Substitutions in a nanobody directed at a HicB family antitoxin

The binder, a nanobody, covered a surface formed by β-strands and adjoining helices of a type II toxin-antitoxin system HicB family antitoxin from Acidobacteriota. All structures and outcomes described here were computed, and none was tested experimentally.

Target sequence: MKSEAVSLPVIAGVPLDCSFWLEDDGWSGVCERLSVIVRGGSFEDAKKNMEAALQDHIERVLCEHLGRSSQRIA

Starting nanobody: QVQLVETGGGLVQAGGSLRLSCAASGRTFSDYDMAWFRQAPGTEREFVALISTSGRTLYADSVKGRFVISRDNDKNMAYLQMNSLKSEDTAIYYCGAVDSSRKVVTRYPSDYDYWGQGTQVTVSS

Modelled complex:
Amino acid sequence: MKSEAVSLPVIAGVPLDCSFWLEDDGWSGVCERLSVIVRGGSFEDAKKNMEAALQDHIERVLCEHLGRSSQRIA
Amino acid sequence: QVQLVETGGGLVQAGGSLRLSCAASGRTFSDYDMAWFRQAPGTEREFVALISTSGRTLYADSVKGRFVISRDNDKNMAYLQMNSLKSEDTAIYYCGAVDSSRKVVTRYPSDYDYWGQGTQVTVSS
Repeated sequence: MKSEAVSLPVIAGVPLDCSFWLEDDGWSGVCERLSVIVRGGSFEDAKKNMEAALQDHIERVLCEHLGRSSQRIA
Repeated sequence: QVQLVETGGGLVQAGGSLRLSCAASGRTFSDYDMAWFRQAPGTEREFVALISTSGRTLYADSVKGRFVISRDNDKNMAYLQMNSLKSEDTAIYYCGAVDSSRKVVTRYPSDYDYWGQGTQVTVSS
């Protein structure tokens, strides 16, 4: 036996600058480089929403590069 | 439910300007994040600009410094001022809307719930 197909998980880190601020209706955050706006009831909620949105964006970009449908959120 | 209608498209010489309008009808316009997208034949709908309910704006790199998005909540209108137009700006322009209760708003068309029928912009060189 000469070959074996395996699936290799790969993890990479990408630092992205985000800004967060308090508005009348709660916290808002932006990542301008990736055109993402988030909202949350607290800073921690807005930050978690931003992290999830950025992860989703990176996954969509990778799927498009690999030729797959971008249907990850559900 | 929100209904959106774009106006202001047309034929313009390169270097010229146009102002697009998006009239919204239905429930509370001030609760909606608004965006403009464009689509040229044979391409996917491309993000152009976004304005949040609080007036924060984001632009695609290709239009930054040339286009200005704005809104008038009293008139239920969003606008796209397009300056220094180039032939690559030729496309059908669509306005899109999404309720700000959505925790995340992005450059992806699938994040927008309501769309107008579009207005043609043609830039002659």

Residues were numbered sequentially along each chain, without an antibody scheme. In the starting model, CDR3 formed backbone hydrogen bonds with target strand residues I37 and R39 and reached the helix bearing H57 and R60. CDR2 lay across target W21, E23, V30, E32, S35 and I37, while D33 in CDR1 formed a salt bridge with target R39. Each mutant was built on the working design, the best sequence up to that point, and compared with it.

(1) With Y108Q in CDR3, binding was expected to stay about level with the starting design. The tyrosine had hydrogen-bonded to target H57 and rested against R60, whereas glutamine only grazed R60. The tyrosine contacts therefore appeared to contribute little. The substitution was not retained.

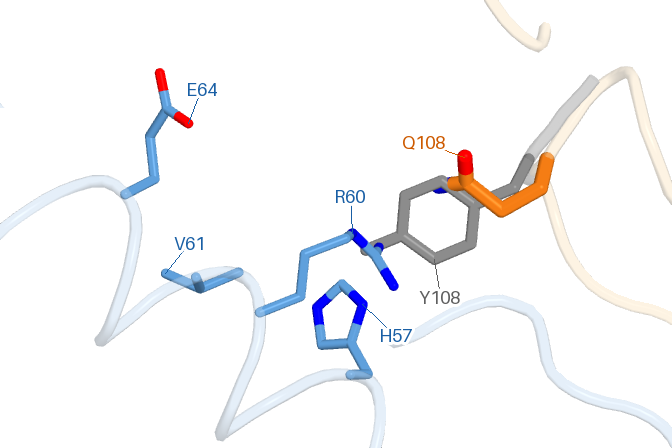
Y108Q, with the old side chain in gray, the new one in orange and target H57, R60, V61 and E64 in blue. Dashes in these pictures mark polar contacts in a single prediction; only those that persist from model to model count as bonds in the text.

(2) Modeling suggested that V105Q in CDR3 loosened binding. Valine had shared a backbone hydrogen bond with target I37, but the mutant could not be placed reliably on the target. A β-branched residue favors an extended backbone, so valine may have supported this strand pairing better than flexible, polar glutamine. Valine was kept.

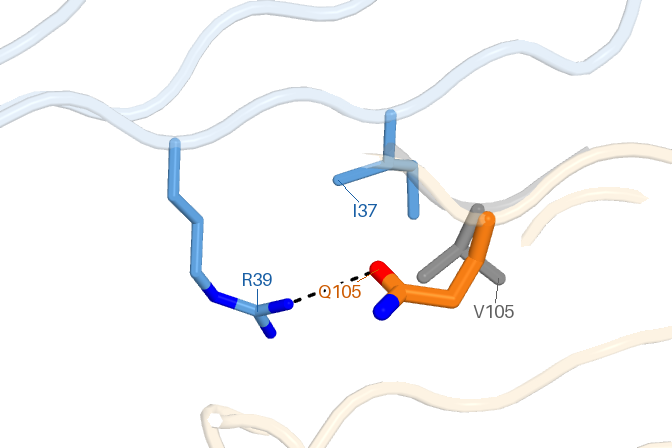
V105Q beside target I37 and R39.

(3) Under D33Q/D111W, predicted affinity moved sharply downward. Binder D33 had paired with target R39, while D111 in CDR3 had no consistent partner. The mutant's position was too uncertain to assign new contacts. Loss of the salt bridge was a plausible cause, though inseparable from the added bulk of tryptophan. Neither substitution was kept.

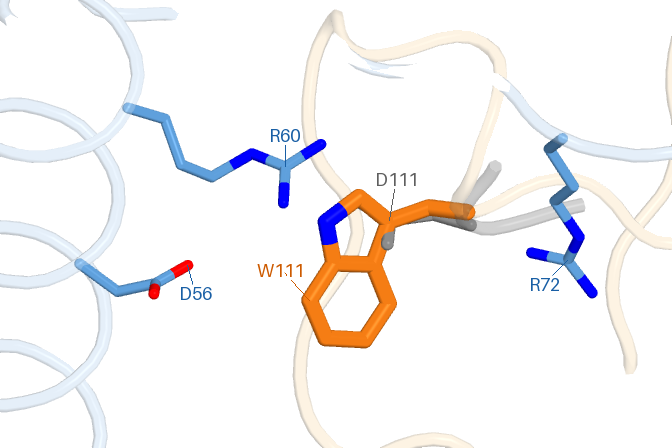
D111W with target D56, R60 and R72.

(4) Relative to the working design, D33T/L58V weakened the predicted association. Threonine removed the charge facing target R39, and valine shortened a CDR2 side chain that had lain against target V30, E32, S35 and I37. No dependable binding geometry emerged. Either loss could have been responsible, and the starting sequence remained the working design.

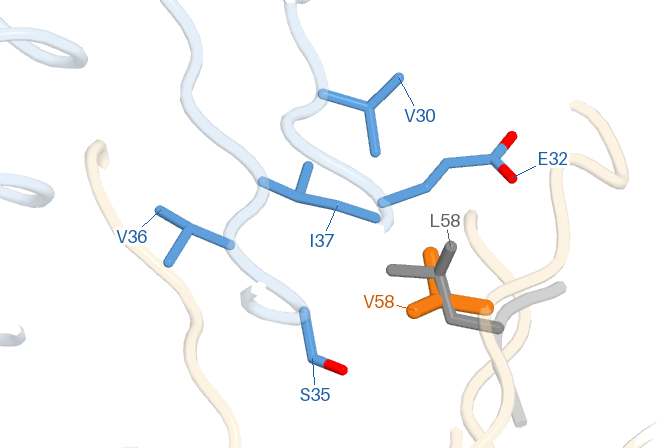
L58V with target V30, E32, S35, V36 and I37.

(5) Once S54K/K103P was introduced, binding was expected to increase. In CDR2, serine had hydrogen-bonded to target E23; lysine lay against E23 and formed salt bridges with D24 and D25 in the adjacent target loop. In CDR3, proline preserved the backbone hydrogen bond to target R39 and the contact with N49, and nearby V105 gained packing against target I37. Lysine suited the acidic loop and proline may have stiffened CDR3, but their effects were not separated here. Both entered the working design.

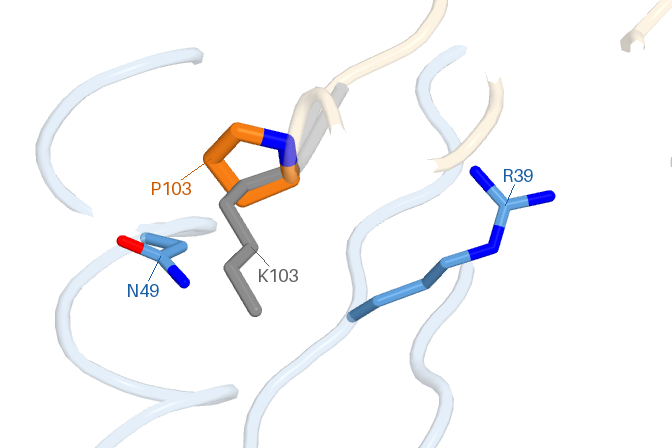
K103P beside target R39 and N49.

(6) The modeled complex suggested that T53E/K54Y/P103I/V104K greatly loosened binding. Binder T53 had only brushed target R39, and glutamate now placed a negative charge near target D25, while Y54 lost both loop salt bridges. I103 kept the contacts of proline. V104 had nestled against target V38 and A53; lysine lost V38 and paired with target D56, but approached the positively charged R60. Repulsion and the lost loop pairing probably outweighed the new salt bridge. The mutant was discarded.

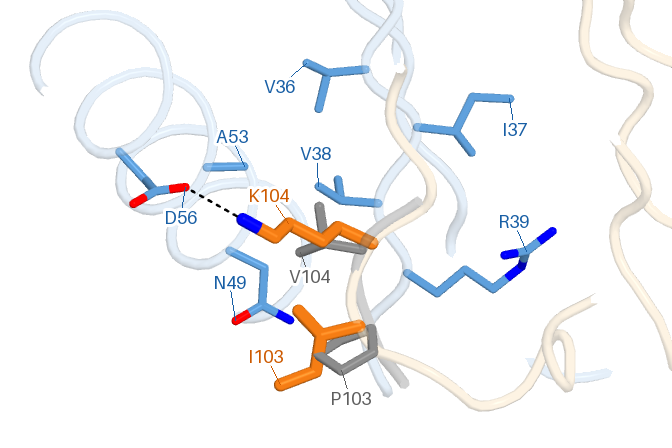
V104K and P103I with target V38, R39, N49, A53 and D56.

(7) Under Y108W, computed affinity moved upward. Tryptophan preserved the hydrogen bond to target H57 and extended the packing from R60 alone to H57, R60 and V61. Binder S100 and R102 gained backbone hydrogen bonds to target R39, and binder R107 reached H57, although packing at target E23 and V36 was lost. The larger ring apparently covered the helix in a way that neither tyrosine nor glutamine could. W108 was carried forward alongside K54 and P103.

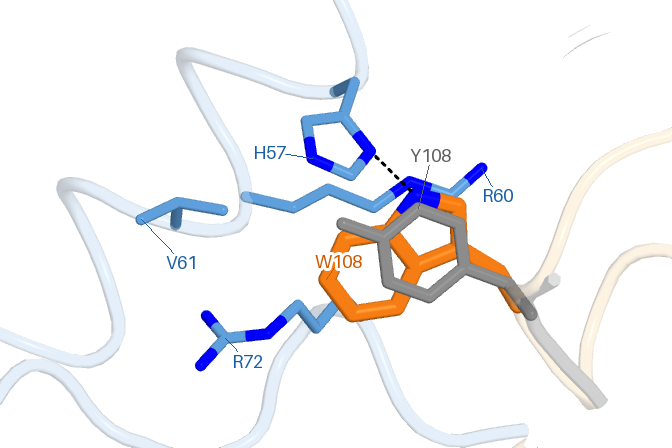
Y108W with target H57, R60, V61 and R72.

(8) Relative to the working design, K54Y greatly weakened the predicted association. Tyrosine lay against target E23 and hydrogen-bonded to D25, but the salt bridges to D24 and D25 were gone. Target R39 gained a hydrogen bond from binder T53 and lost those from S100 and R102. This single substitution suggested that neutral contacts were a poor replacement for charge pairing at the acidic loop. Lysine stayed.

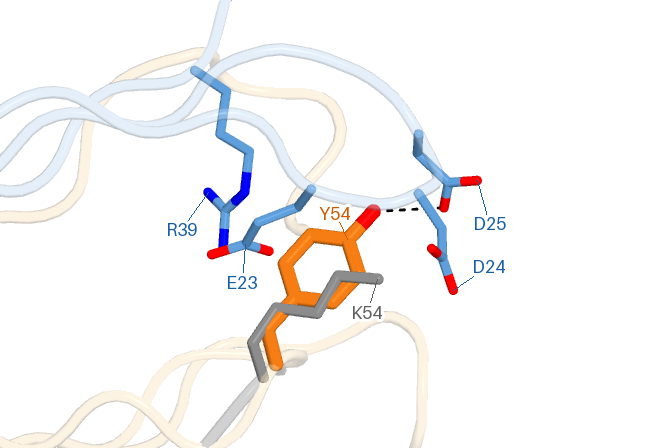
K54Y with target E23, D24, D25 and R39.

(9) With K54D/R56L/P103F/W108S, binding was expected to decrease steeply. The model offered no trustworthy arrangement of the complex, leaving only the old contacts as a guide. Aspartate reversed the charge facing target D24 and D25, and serine removed the ring covering the helix. Binder R56, which had lain over target W21, V30 and I37, and P103, beside target R39 and N49, changed too, so no single cause could be assigned. None of the substitutions was retained.

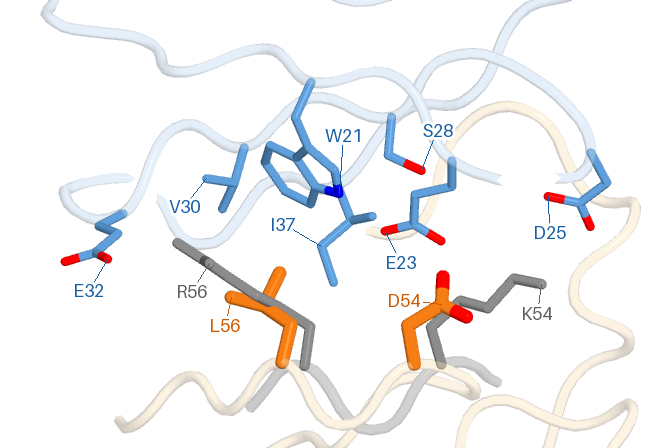
R56L and K54D with target W21, E23, D25, V30, E32 and I37.

(10) The modeled complex suggested that L58I/V104S left binding essentially unchanged. Isoleucine kept contact with target V30, S35 and I37 but lost E32, while serine kept target V38 and lost A53. Both binder positions seemed to tolerate a little less packing, at least in this combination. The working design stood.

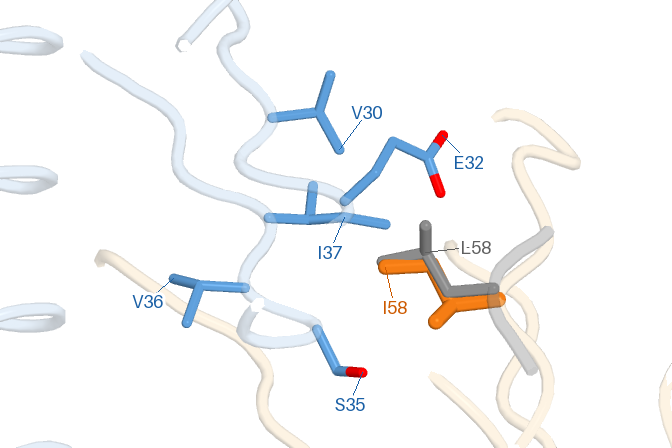
L58I with target V30, E32, S35, V36 and I37.

(11) Under R56L/R107V/W108L/D111F, predicted affinity fell markedly. L56 still covered target W21, V30 and I37, but V107 lost target H57, and L108 retained only its contact with target R60. F111 gave up the salt bridge to R60 that D111 made in the working design, and binder S110 lost its hydrogen bond to the same residue. The losses clustered on the helix, suggesting that reduced coverage there was costly. The mutant was set aside.

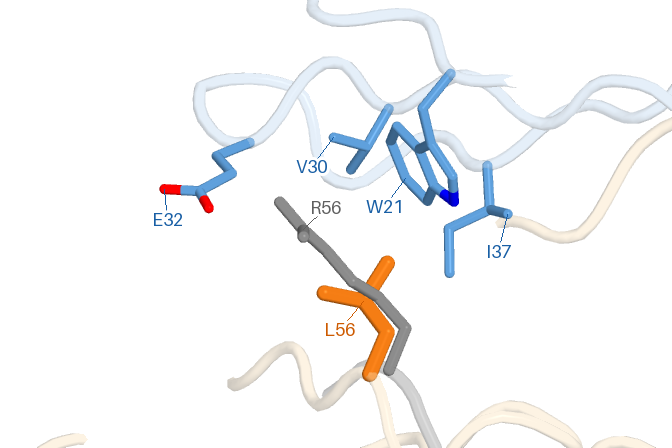
R56L with target W21, V30, E32 and I37.

(12) Compared with the working design, K54R/R56V/P103V/W108Y substantially weakened the computed association. R54 paired with target E23 and D25 instead of D24 and D25, V56 no longer reached target V30, and V103 kept the contacts of proline. Y108 covered less of the helix, and the salt bridge from binder D111 to target R60 disappeared. Several losses probably accumulated despite the preserved charge at position 54. Nothing was carried forward.

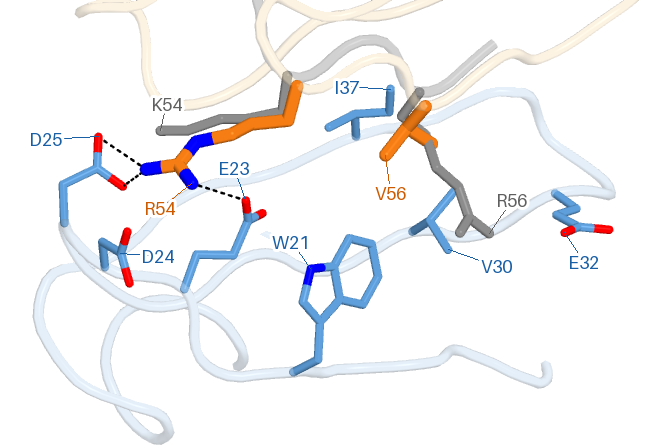
K54R and R56V with target W21, E23, D24, D25, V30 and I37.

(13) Once V105N was introduced, binding was expected to drop far below that of the working design. Asparagine maintained the backbone hydrogen bond with target I37 but lost valine's packing against it. Binder R56, R102 and P103 also lost contacts with target I37, R39 and N49, respectively. Together with V105Q, this suggested that the strand pairing depended on a hydrophobic side chain here. Valine was retained.

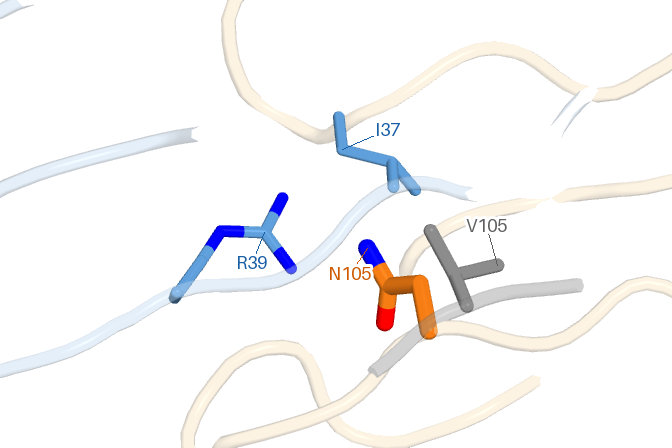
V105N beside target I37 and R39.

(14) The modeled complex suggested that S100F/V105F loosened binding considerably. S100 had made a backbone hydrogen bond to target R39, which F100 scarcely reached. F105 kept both the hydrogen bond and the packing with target I37, and also leaned on R39. Aromatic bulk may have crowded that arginine, but the contacts did not clearly explain so large a decline. Both substitutions were dropped.

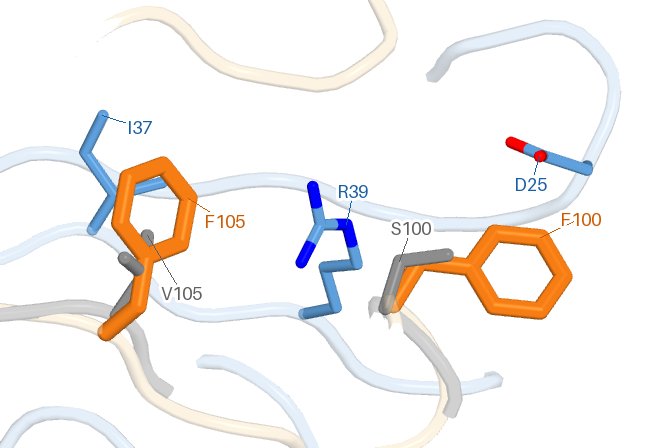
V105F and S100F with target D25, I37 and R39.

(15) Under V104T/V105D, predicted affinity moved steeply downward. The backbone hydrogen bond with target I37 passed from binder position 105 to 104, which left its site against target V38 and A53. D105 moved to target V36 and H57, binder T106 paired with target S35, and binder S100 and R102 lost their bonds to target R39. CDR3 had apparently slipped by one residue, perhaps because aspartate was poorly accommodated beside hydrophobic I37. Both valines stayed.

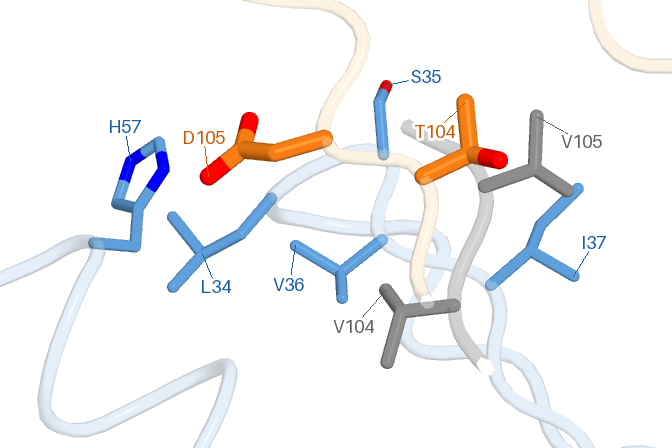
V105D and V104T, with the old binder laid onto the new pose, beside target S35, V36, I37 and H57.

(16) Relative to the working design, D111N did not appreciably alter the predicted association. Asparagine lost the salt bridge to target R60 and found no lasting partner. Elsewhere, binder T106 gained contact with target V36, and binder S100 lost its bond to target R39. The salt bridge appeared dispensable, but the working design was left as it was.

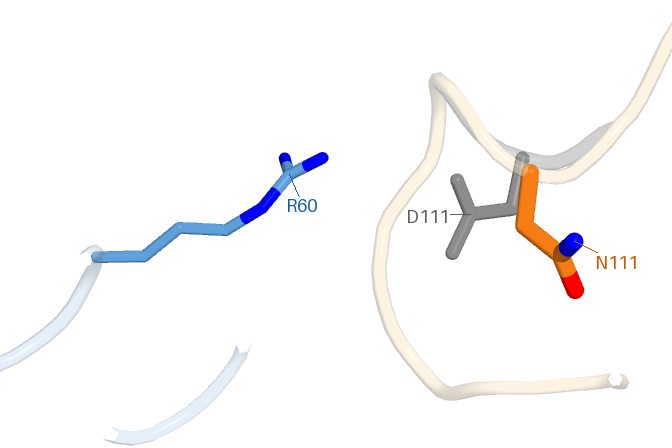
D111N with target R60.

(17) With R102L/D111Y, binding was expected to remain about level. L102 preserved the backbone hydrogen bond to target R39 and touched A74. Y111 exchanged the salt bridge with target R60 for a hydrogen bond to D56, along with packing and hydrogen bonds at R72 and I73. These additions brought no net predicted gain, possibly because the target's C-terminal end was flexible. Neither substitution was adopted.

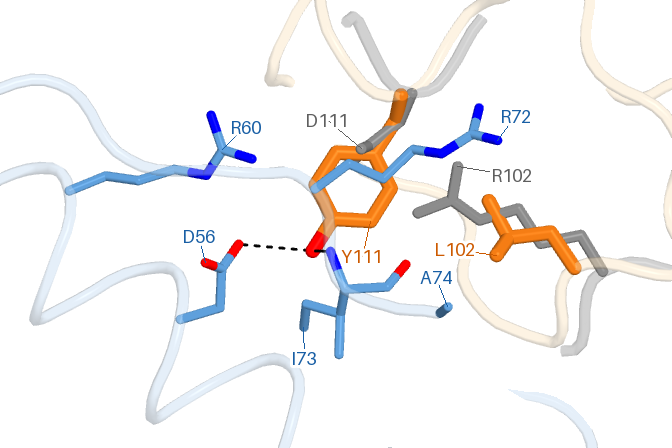
D111Y and R102L with target D56, R60, R72, I73 and A74.

(18) The modeled complex suggested that D31T/T53Y/T106D/R107I tightened binding. Position 31 in CDR1 had no persistent contact before or after. In CDR2, T53 had only skimmed target R39, whereas tyrosine lay against it and hydrogen-bonded to target D25. In CDR3, I107 kept target H57 but lost S35, and D106 traded a glancing contact with S35 for a potentially repulsive position near target D56. Y53 offered the most visible gain in contacts, but no mutant isolated its effect. All four substitutions were retained.

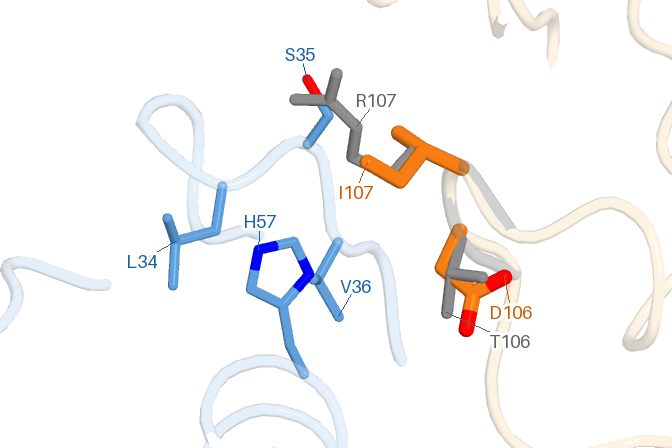
R107I and T106D with target L34, S35, V36 and H57.

The best design overall was thus D31T/T53Y/S54K/K103P/T106D/R107I/Y108W. It was predicted to bind far better than the starting nanobody, and its interface was modeled with confidence.

Final sequence: QVQLVETGGGLVQAGGSLRLSCAASGRTFSTYDMAWFRQAPGTEREFVALISYKGRTLYADSVKGRFVISRDNDKNMAYLQMNSLKSEDTAIYYCGAVDSSRPVVDIWPSDYDYWGQGTQVTVSS

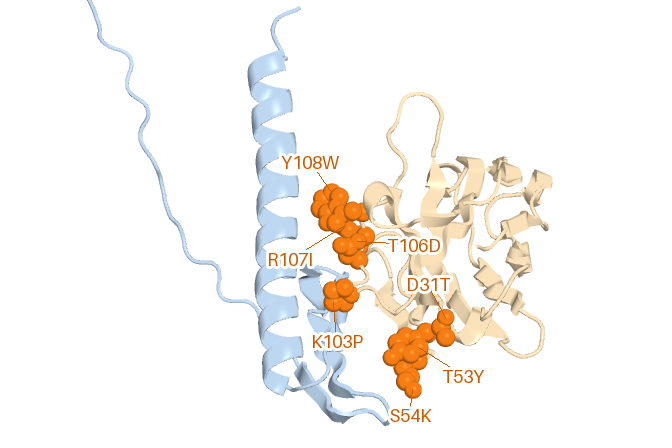
The final complex, with the target in pale blue, the binder in pale orange and side chains that differ from the start as orange spheres.

Taken together, the predictions favored a binder that paired its CDR3 backbone with target I37 and R39 while engaging both the acidic loop and the helix. Single substitutions gave the clearest support to three binder residues: compact, hydrophobic V105 against target I37, positively charged K54 facing target D24 and D25, and the broad aromatic W108 over target H57, R60 and V61. Evidence from combined substitutions, which was less certain, favored an acidic residue at binder position 33 for target R39, tyrosine at 53 between target D25 and R39, a long arginine at 56 across the strands, and proline at 103. Position 58 accepted leucine or isoleucine, position 104 accepted valine or serine, and position 111 did not require a charge.

The predictions disfavored polar side chains at binder position 105 and loss of the lysine at 54. In combinations, they also disfavored acidic residues facing the acidic loop, lysine at 104, aromatic bulk at 100 and 105, and smaller replacements for W108. Extra contacts with the target's C-terminal end offered no predicted advantage.